Interviewer: The target is a peptidylprolyl isomerase from Dikarya: MHFSTPLFLTLASVVSLAFAEVNIEVTKTVECTRKTQRGDTIEVHYRGTLAADGSEFDASYNRGKPLSFRVGQGMVIKGWDEGLLDMCVGEQRTLTIPPDFAYGDRGMPPVIPPKATLIFTTELMGIDGVKKDEL

The starting minibinder is: SYSAEELLEMIKKMIDPKVLAEILKELLSVLEENGSKVMILAALNKIQQKADPKEDEEIDKTFAMLYKKIVKKKDEAIVALKKKIKELQ

In silico complex, binder last:
Amino acid sequence: MHFSTPLFLTLASVVSLAFAEVNIEVTKTVECTRKTQRGDTIEVHYRGTLAADGSEFDASYNRGKPLSFRVGQGMVIKGWDEGLLDMCVGEQRTLTIPPDFAYGDRGMPPVIPPKATLIFTTELMGIDGVKKDEL
Amino acid sequence: SYSAEELLEMIKKMIDPKVLAEILKELLSVLEENGSKVMILAALNKIQQKADPKEDEEIDKTFAMLYKKIVKKKDEAIVALKKKIKELQ
């Protein structure tokens, strides 16, 4: 009595290469038909902390309203201009942003230390000029 | 301590006037519309990156003081920004 020969696949070891890029974690998923794109004026609630010690340096909640800005136009750090695209209204994301996509090697002391990795929790509150029934 | 106007005059010595004027207009727009730290810091970081010399500790101190002035005395900072922009044009 012979068993079938198993097809084996050689699994190559996955070499994890660490790249300095924005990490995007979707923490609340929302299904939608209209997602953010470059040039949209969007409204975002956020909380920004330093990855090194968890200290908060900015939050829209402290001002009682979301931040409104045009995404993809260099009005904010590169990690935001990349990390807030293809996002549904009501979606939440945690962005982990390395210094090359934030304030760089120099930082903005004393608020942002040199070579700081930043963590932002974000929620998309709206896209200007987009009606609720189009979302 | 330095006023926002004095700090902007120090920064003027460090950067091309046309480049400075463009970024200060962006910063002024940010302050008049929302004043978020993320956008304020982004505008100041652009100026800092274009300033010469870029490793001078005095530059870092100047920008730290200007940021504090903008956050704590926004209306005075807006007046100083408008004045500096007009001078640079």
């Amino acid at each position: 009595m012979h068993f079938s020969t198993p097809l084996f696949l050689t699994l190559a070891s996955v070499v994890s290469l660490a790249f300095a890029e924005v990490n995007i974690e979707v923490t609340k998923t929302v299904e939608c038909t209209r997602k953010t794109q470059r040039g949209d004026t969007i409204e975002v609630h956020y909380r920004g902390t330093l990855a090194a010690d968890g200290s908060e340096f900015d939050a829209s909640y402290n001002r009682g309203k979301p931040l409104s800005f045009r995404v993809g136009q260099g009005m904010v750090i590169k990690g935001w201009d990349e990390g807030l695209l293809d996002m549904c209204v009501g979606e939440q994301r945690t962005l982990t942003i390395p210094p090359d996509f934030a304030y760089g090697d120099r930082g903005m002391p004393p608020v942002i230390p040199p070579k700081a990795t930043l963590i932002f929790t974000t929620e998309l509150m709206g896209i200007d000029g987009v009606k609720k029934d189009e979302l | 301590s330095y006023s926002a106007e004095e700090l902007l005059e120090m920064i003027k010595k460090m950067i091309d006037p046309k480049v400075l004027a463009e970024i200060l207009k962006e910063l002024l727009s940010v302050l008049e519309e929302n004043g978020s730290k993320v956008m304020i810091l982004a505008a100041l970081n652009k100026i800092q990156q274009k300033a010469d010399p870029k490793e001078d500790e005095e530059i870092d101190k100047t920008f730290a003081m200007l940021y504090k002035k903008i956050v704590k005395k926004k209306d005075e900072a807006i007046v100083a920004l408008k004045k500096k922009i007009k001078e640079l044009q």

Designer: The structures and binding effects are all computed, and would take experiments to confirm.

Interviewer: Is Y67F something I'd regret ordering, binding-wise?

Designer: Probably; predicted binding gets much worse. Binder Tyr67 rests against target Val111, and so does phenylalanine. The hydroxyl seems to matter, though the contacts don't show why.

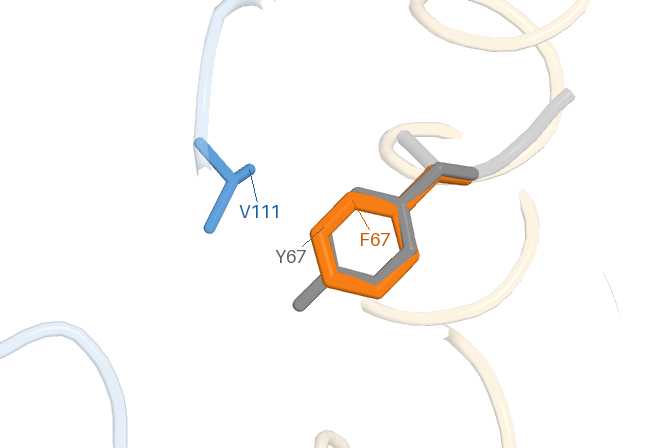
Y67F beside target Val111, with the old side chain gray, the new one orange and target residues blue. Each close-up shows one of several predicted models, with close polar atoms joined by dashes; the text goes by what most predictions agree on, which may be fewer bonds.

Interviewer: Up, down, or flat: binding after V38A?

Designer: Sharply down, in the prediction. Binder Val38 nestles among target Tyr46, Asp58, Val76, Trp80 and Phe120. The variant has no reliable placement, perhaps because alanine underfills this largely aromatic pocket.

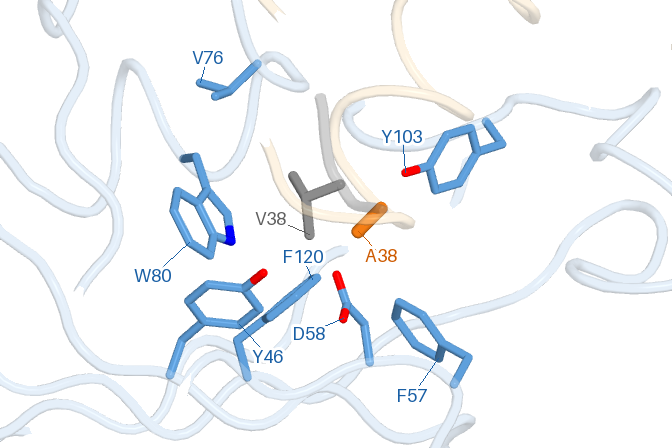
V38A among target Tyr46, Val76, Trp80 and Phe120.

Interviewer: Does the V38M+K54W variant hold on more tightly?

Designer: Seemingly not; its modelled grip loosens greatly, and its position is uncertain. Methionine may crowd the pocket, but binder Lys54, whose backbone hydrogen-bonds to target Arg106, changes too.

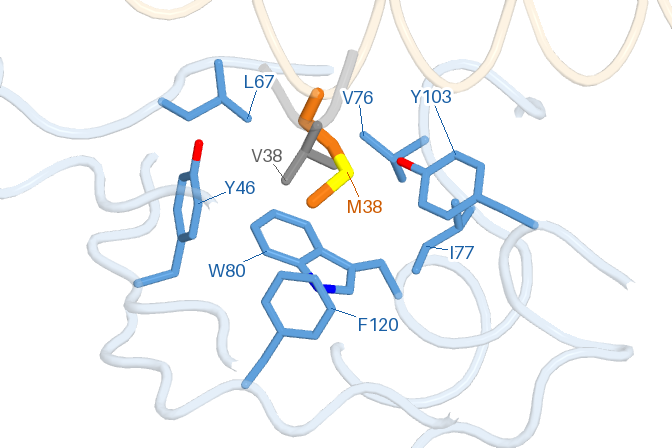
V38M among target Tyr46, Trp80 and Tyr103.

Interviewer: Is binding lower or higher after A42L+N45K+D60Q?

Designer: Neither; it's predicted to be essentially the same. Binder Leu42 adds contact with target Ile77, and Lys45 stays against target Tyr103 and Met108, but Gln60 gives up the salt bridge to target Arg106. Gains and losses may cancel.

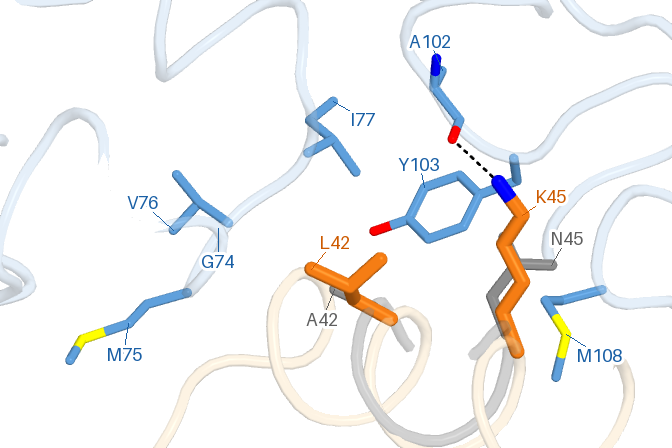
A42L and N45K near target Val76, Ile77, Tyr103 and Met108.

Interviewer: Would I regret ordering E33D+K37R+Q48I?

Designer: Probably; computed binding gets much worse. Originally, binder Glu33 grazes target Lys65, Lys37 hydrogen-bonds to target Phe57's backbone, and Gln48 leans on target Arg106. Without a dependable structure for the variant, the cause is unclear.

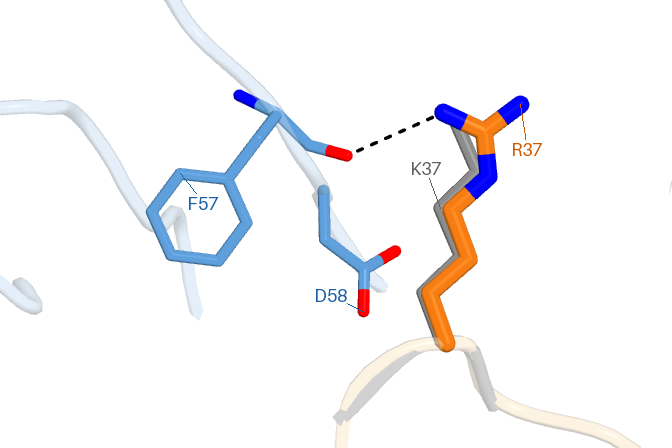
K37R beside target Phe57 and Asp58.

Interviewer: Up, down, or flat after N34T+K37R+E55F?

Designer: Flat, by prediction. Binder Thr34 and Arg37 lose hydrogen bonds to the backbones of target Ser68 and Phe57, and Phe55 finds no lasting partner. New bonds to target Tyr46 and Arg106 may compensate. Arginine is tolerated in this combination, but the start remains the best design so far.

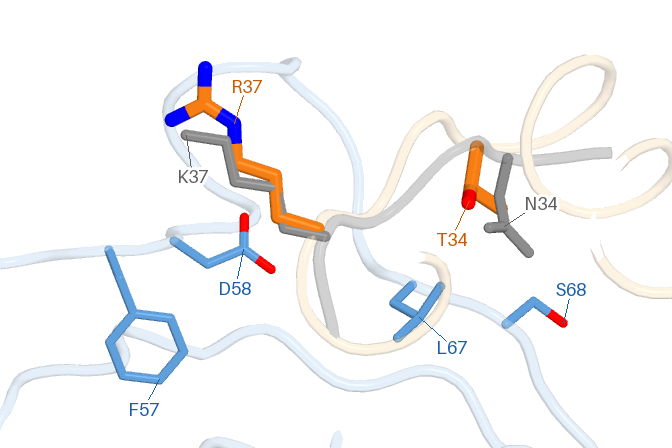
N34T and K37R near target Phe57, Asp58, Leu67 and Ser68.

Interviewer: Does the N45F variant hold the target more tightly?

Designer: Seemingly yes, as modelled. Both side chains, on the binder's third helix, lie against target Tyr103 and Met108. A phenyl ring probably suits those aromatic and greasy neighbours better than a polar amide does. This becomes the best design so far.

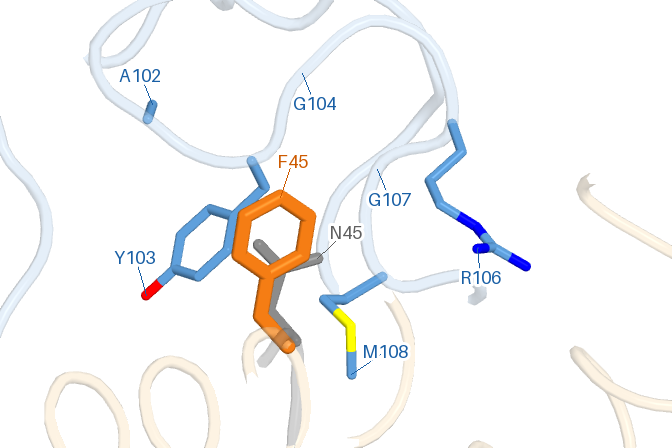
N45F beside target Tyr103 and Met108.

Interviewer: Is binding lower or higher after adding E26Q?

Designer: Neither; the estimate hardly moves. Binder Glu26, on the second helix, has no persistent contact, and glutamine only brushes target Gly74 and Met75. It isn't kept this round.

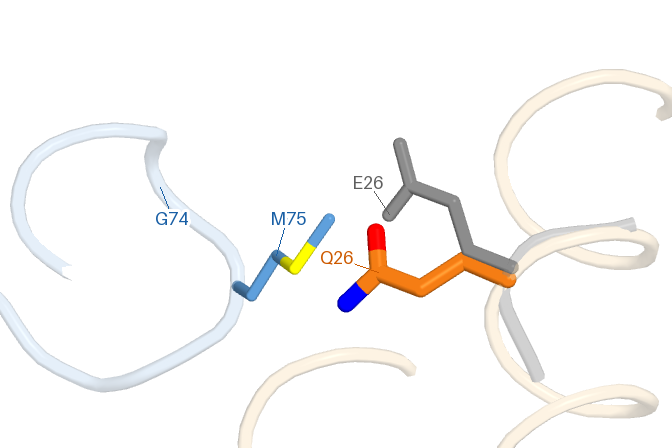
E26Q near target Gly74 and Met75.

Interviewer: Up, down, or flat after V38T+D56A?

Designer: Up, in the prediction, and both carry forward. Binder Thr38 keeps the pocket's aromatic contacts and adds a hydrogen bond to target Asp58. The backbone of binder Ala56 bonds to target Arg106, which aspartate only skimmed. Either mutation could be responsible.

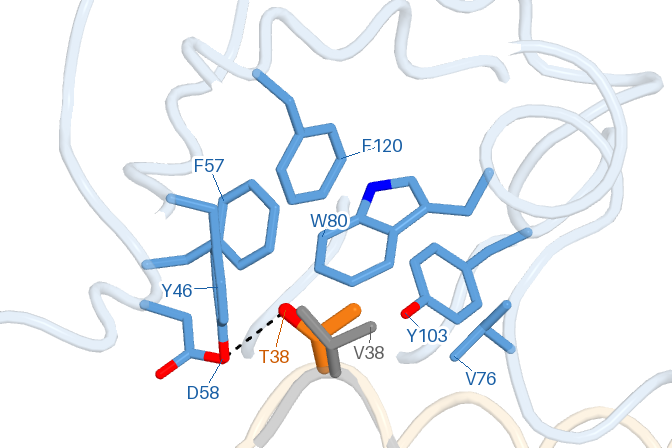
V38T among target Tyr46, Asp58, Trp80 and Phe120.

Interviewer: Does the K46T variant hold on more tightly?

Designer: Seemingly not; its predicted grip loosens considerably. Binder Lys46 hydrogen-bonds to the backbone of target Gly74. Threonine makes no lasting contact, presumably being too short to reach.

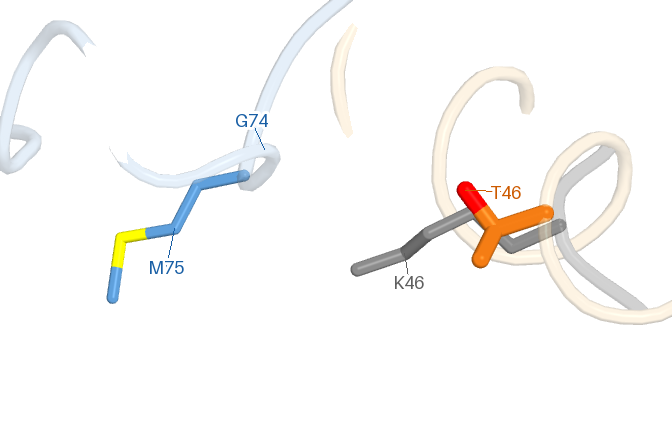
K46T near target Gly74 and Met75.

Interviewer: Is binding lower or higher after E26Q+T38V+F63L?

Designer: Higher, as computed, making this the best design so far. Binder Val38 trades threonine's hydrogen bond for packing against target Asp58, Leu63 takes over phenylalanine's contact with target Met108, and Gln26 stays peripheral. Elsewhere, binder Gln48 and Lys68 gain contacts with target Met108 and Pro110, respectively. No single mutation can take the credit.

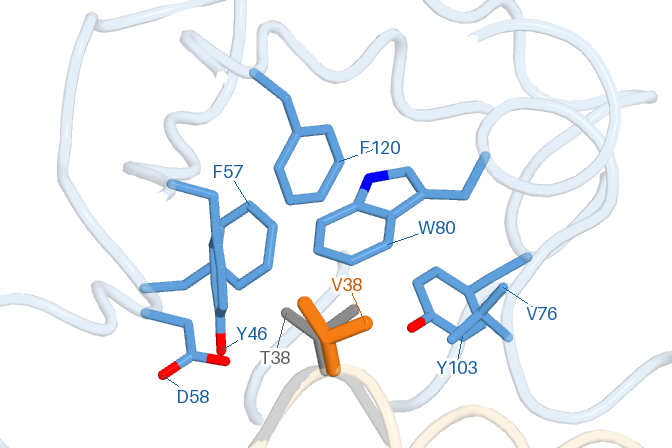
T38V among target Tyr46, Asp58, Trp80 and Phe120.

Interviewer: Is S36K+L41W+A56Q an order I'd regret?

Designer: Probably; expected binding falls steeply, with no trustworthy bound arrangement. Binder Ser36 hydrogen-bonds to target Tyr46, Leu41 fits against target Tyr103, Val111 and Ile112, and Ala56's backbone bonds to target Arg106. All three replacements are larger, so crowding is plausible.

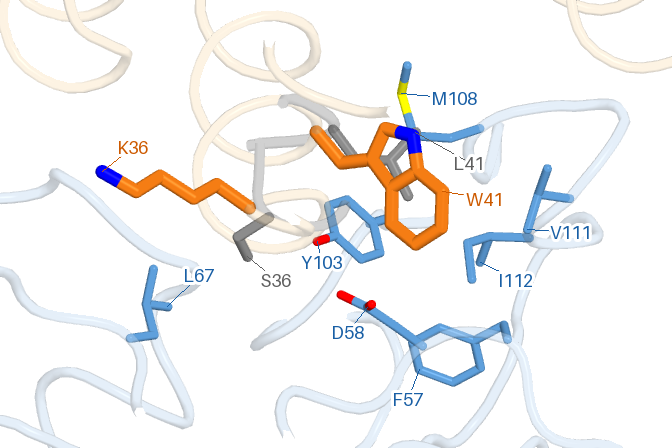
S36K and L41W near target Leu67, Tyr103, Val111 and Ile112.

Interviewer: Up, down, or flat after S36I+Q49Y+K68L?

Designer: Far down, by prediction, and the binder can't be placed reliably. Isoleucine lacks the hydroxyl that binder Ser36 offers target Tyr46. But binder Gln49, grazing target Arg106, and Lys68, against target Pro110, also change, so blame is uncertain.

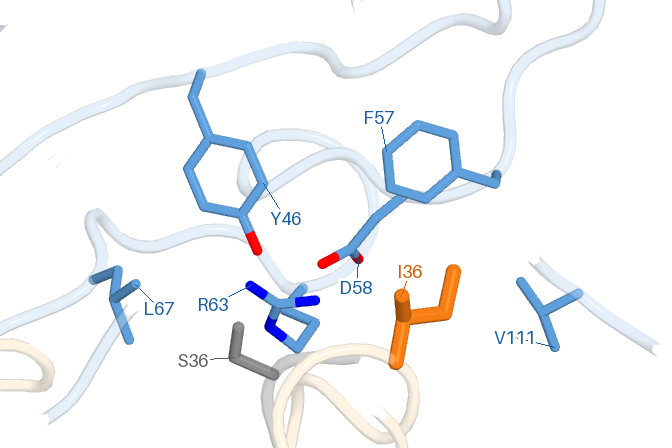
S36I near target Tyr46, Asp58 and Leu67, with the variant laid onto the earlier design's pose.

Interviewer: Does the F45L+K68L variant hold on more tightly?

Designer: Seemingly not; its modelled grip is far looser and its placement unresolved. The binder loses its ring against target Tyr103 and Met108, and its lysine against target Pro110. K68L appears in the previous round too, so the ring alone can't be blamed.

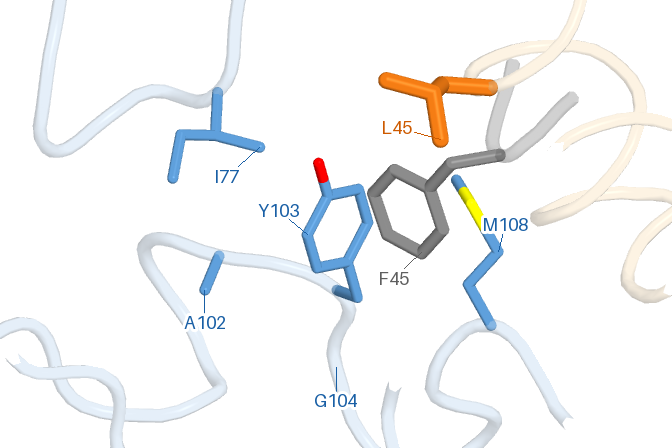
F45L beside target Tyr103 and Met108.

Interviewer: Is binding lower or higher after K37M?

Designer: Much lower, as predicted. Methionine keeps binder Lys37's contacts with target Asp58 and reaches target Val111, but loses the bond to target Phe57's backbone. Earlier variants lose that bond without suffering, so positive charge near the aspartate, which arginine preserves, may matter more.

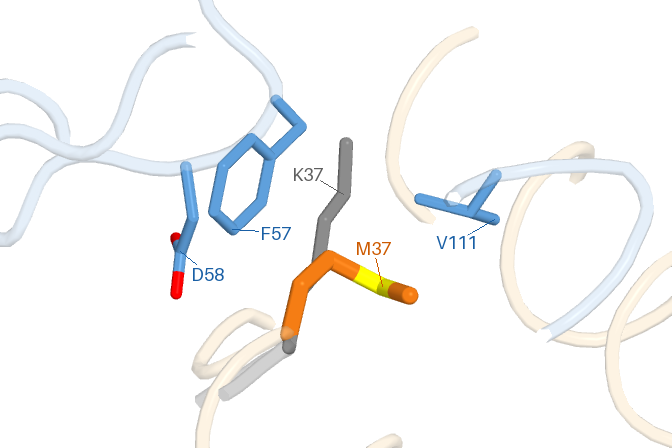
K37M beside target Phe57, Asp58 and Val111.

Interviewer: Would I regret ordering A56R?

Designer: Probably; computed binding gets far worse. Binder Ala56's backbone bond to target Arg106 gives way to two arginines pressed together. Their positive charges likely repel.

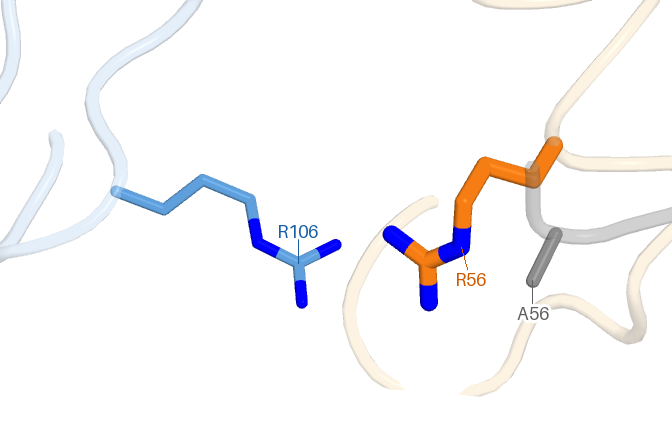
A56R beside target Arg106, with the old binder laid onto the new pose.

Interviewer: Up, down, or flat after F45Y+I59S+D60Q?

Designer: Down, in the prediction. Binder Tyr45 still meets target Tyr103 and Met108, while Ser59 loses a faint touch on target Arg106. Binder Gln60 contacts that arginine and bonds to its backbone, but forfeits the salt bridge. The lost charge pairing may contribute, though it isn't isolated.

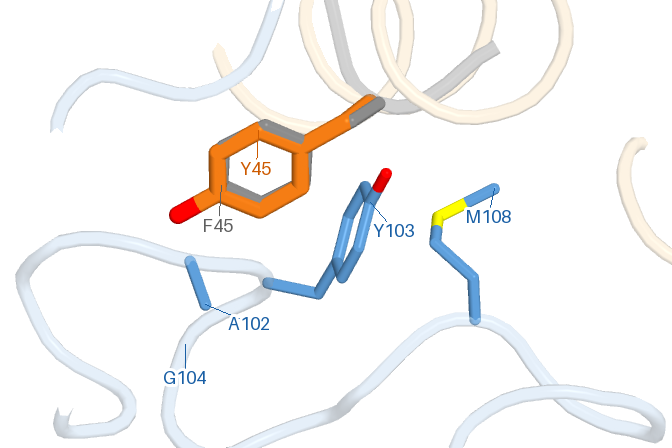
F45Y beside target Tyr103 and Met108.

Interviewer: Which design is best overall?

Designer: The one carrying E26Q+N45F+D56A+F63L, predicted to bind far better than the start, with a confidently modelled interface: SYSAEELLEMIKKMIDPKVLAEILKQLLSVLEENGSKVMILAALFKIQQKADPKEAEEIDKTLAMLYKKIVKKKDEAIVALKKKIKELQ

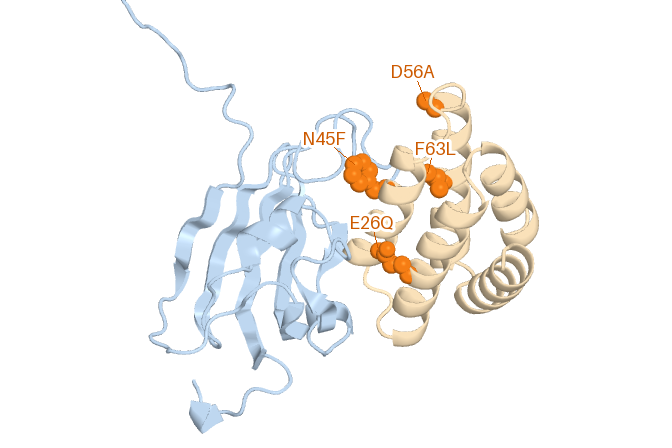
The whole final complex, with the target pale blue, the binder pale orange and side chains that differ from the start as orange spheres.

Interviewer: What does this target want from a binder?

Designer: The predictions favor a hydrophobic face on the binder's third helix: valine or similarly sized threonine at 38 for the aromatic pocket, Met39 and Leu41 alongside, and phenylalanine at 45 against target Tyr103 and Met108. Around it, they favor a positive residue at binder position 37, Lys46 reaching target Gly74, and Tyr67 against target Val111. Binder Ser36, Asp60 and Lys68 look worth keeping, though that evidence comes from combined mutations. They disfavor shrinking position 38, removing the charge at 37 or 46, and placing arginine at 56 beside target Arg106; extra bulk at binder positions 36, 38 and 41 also looks risky.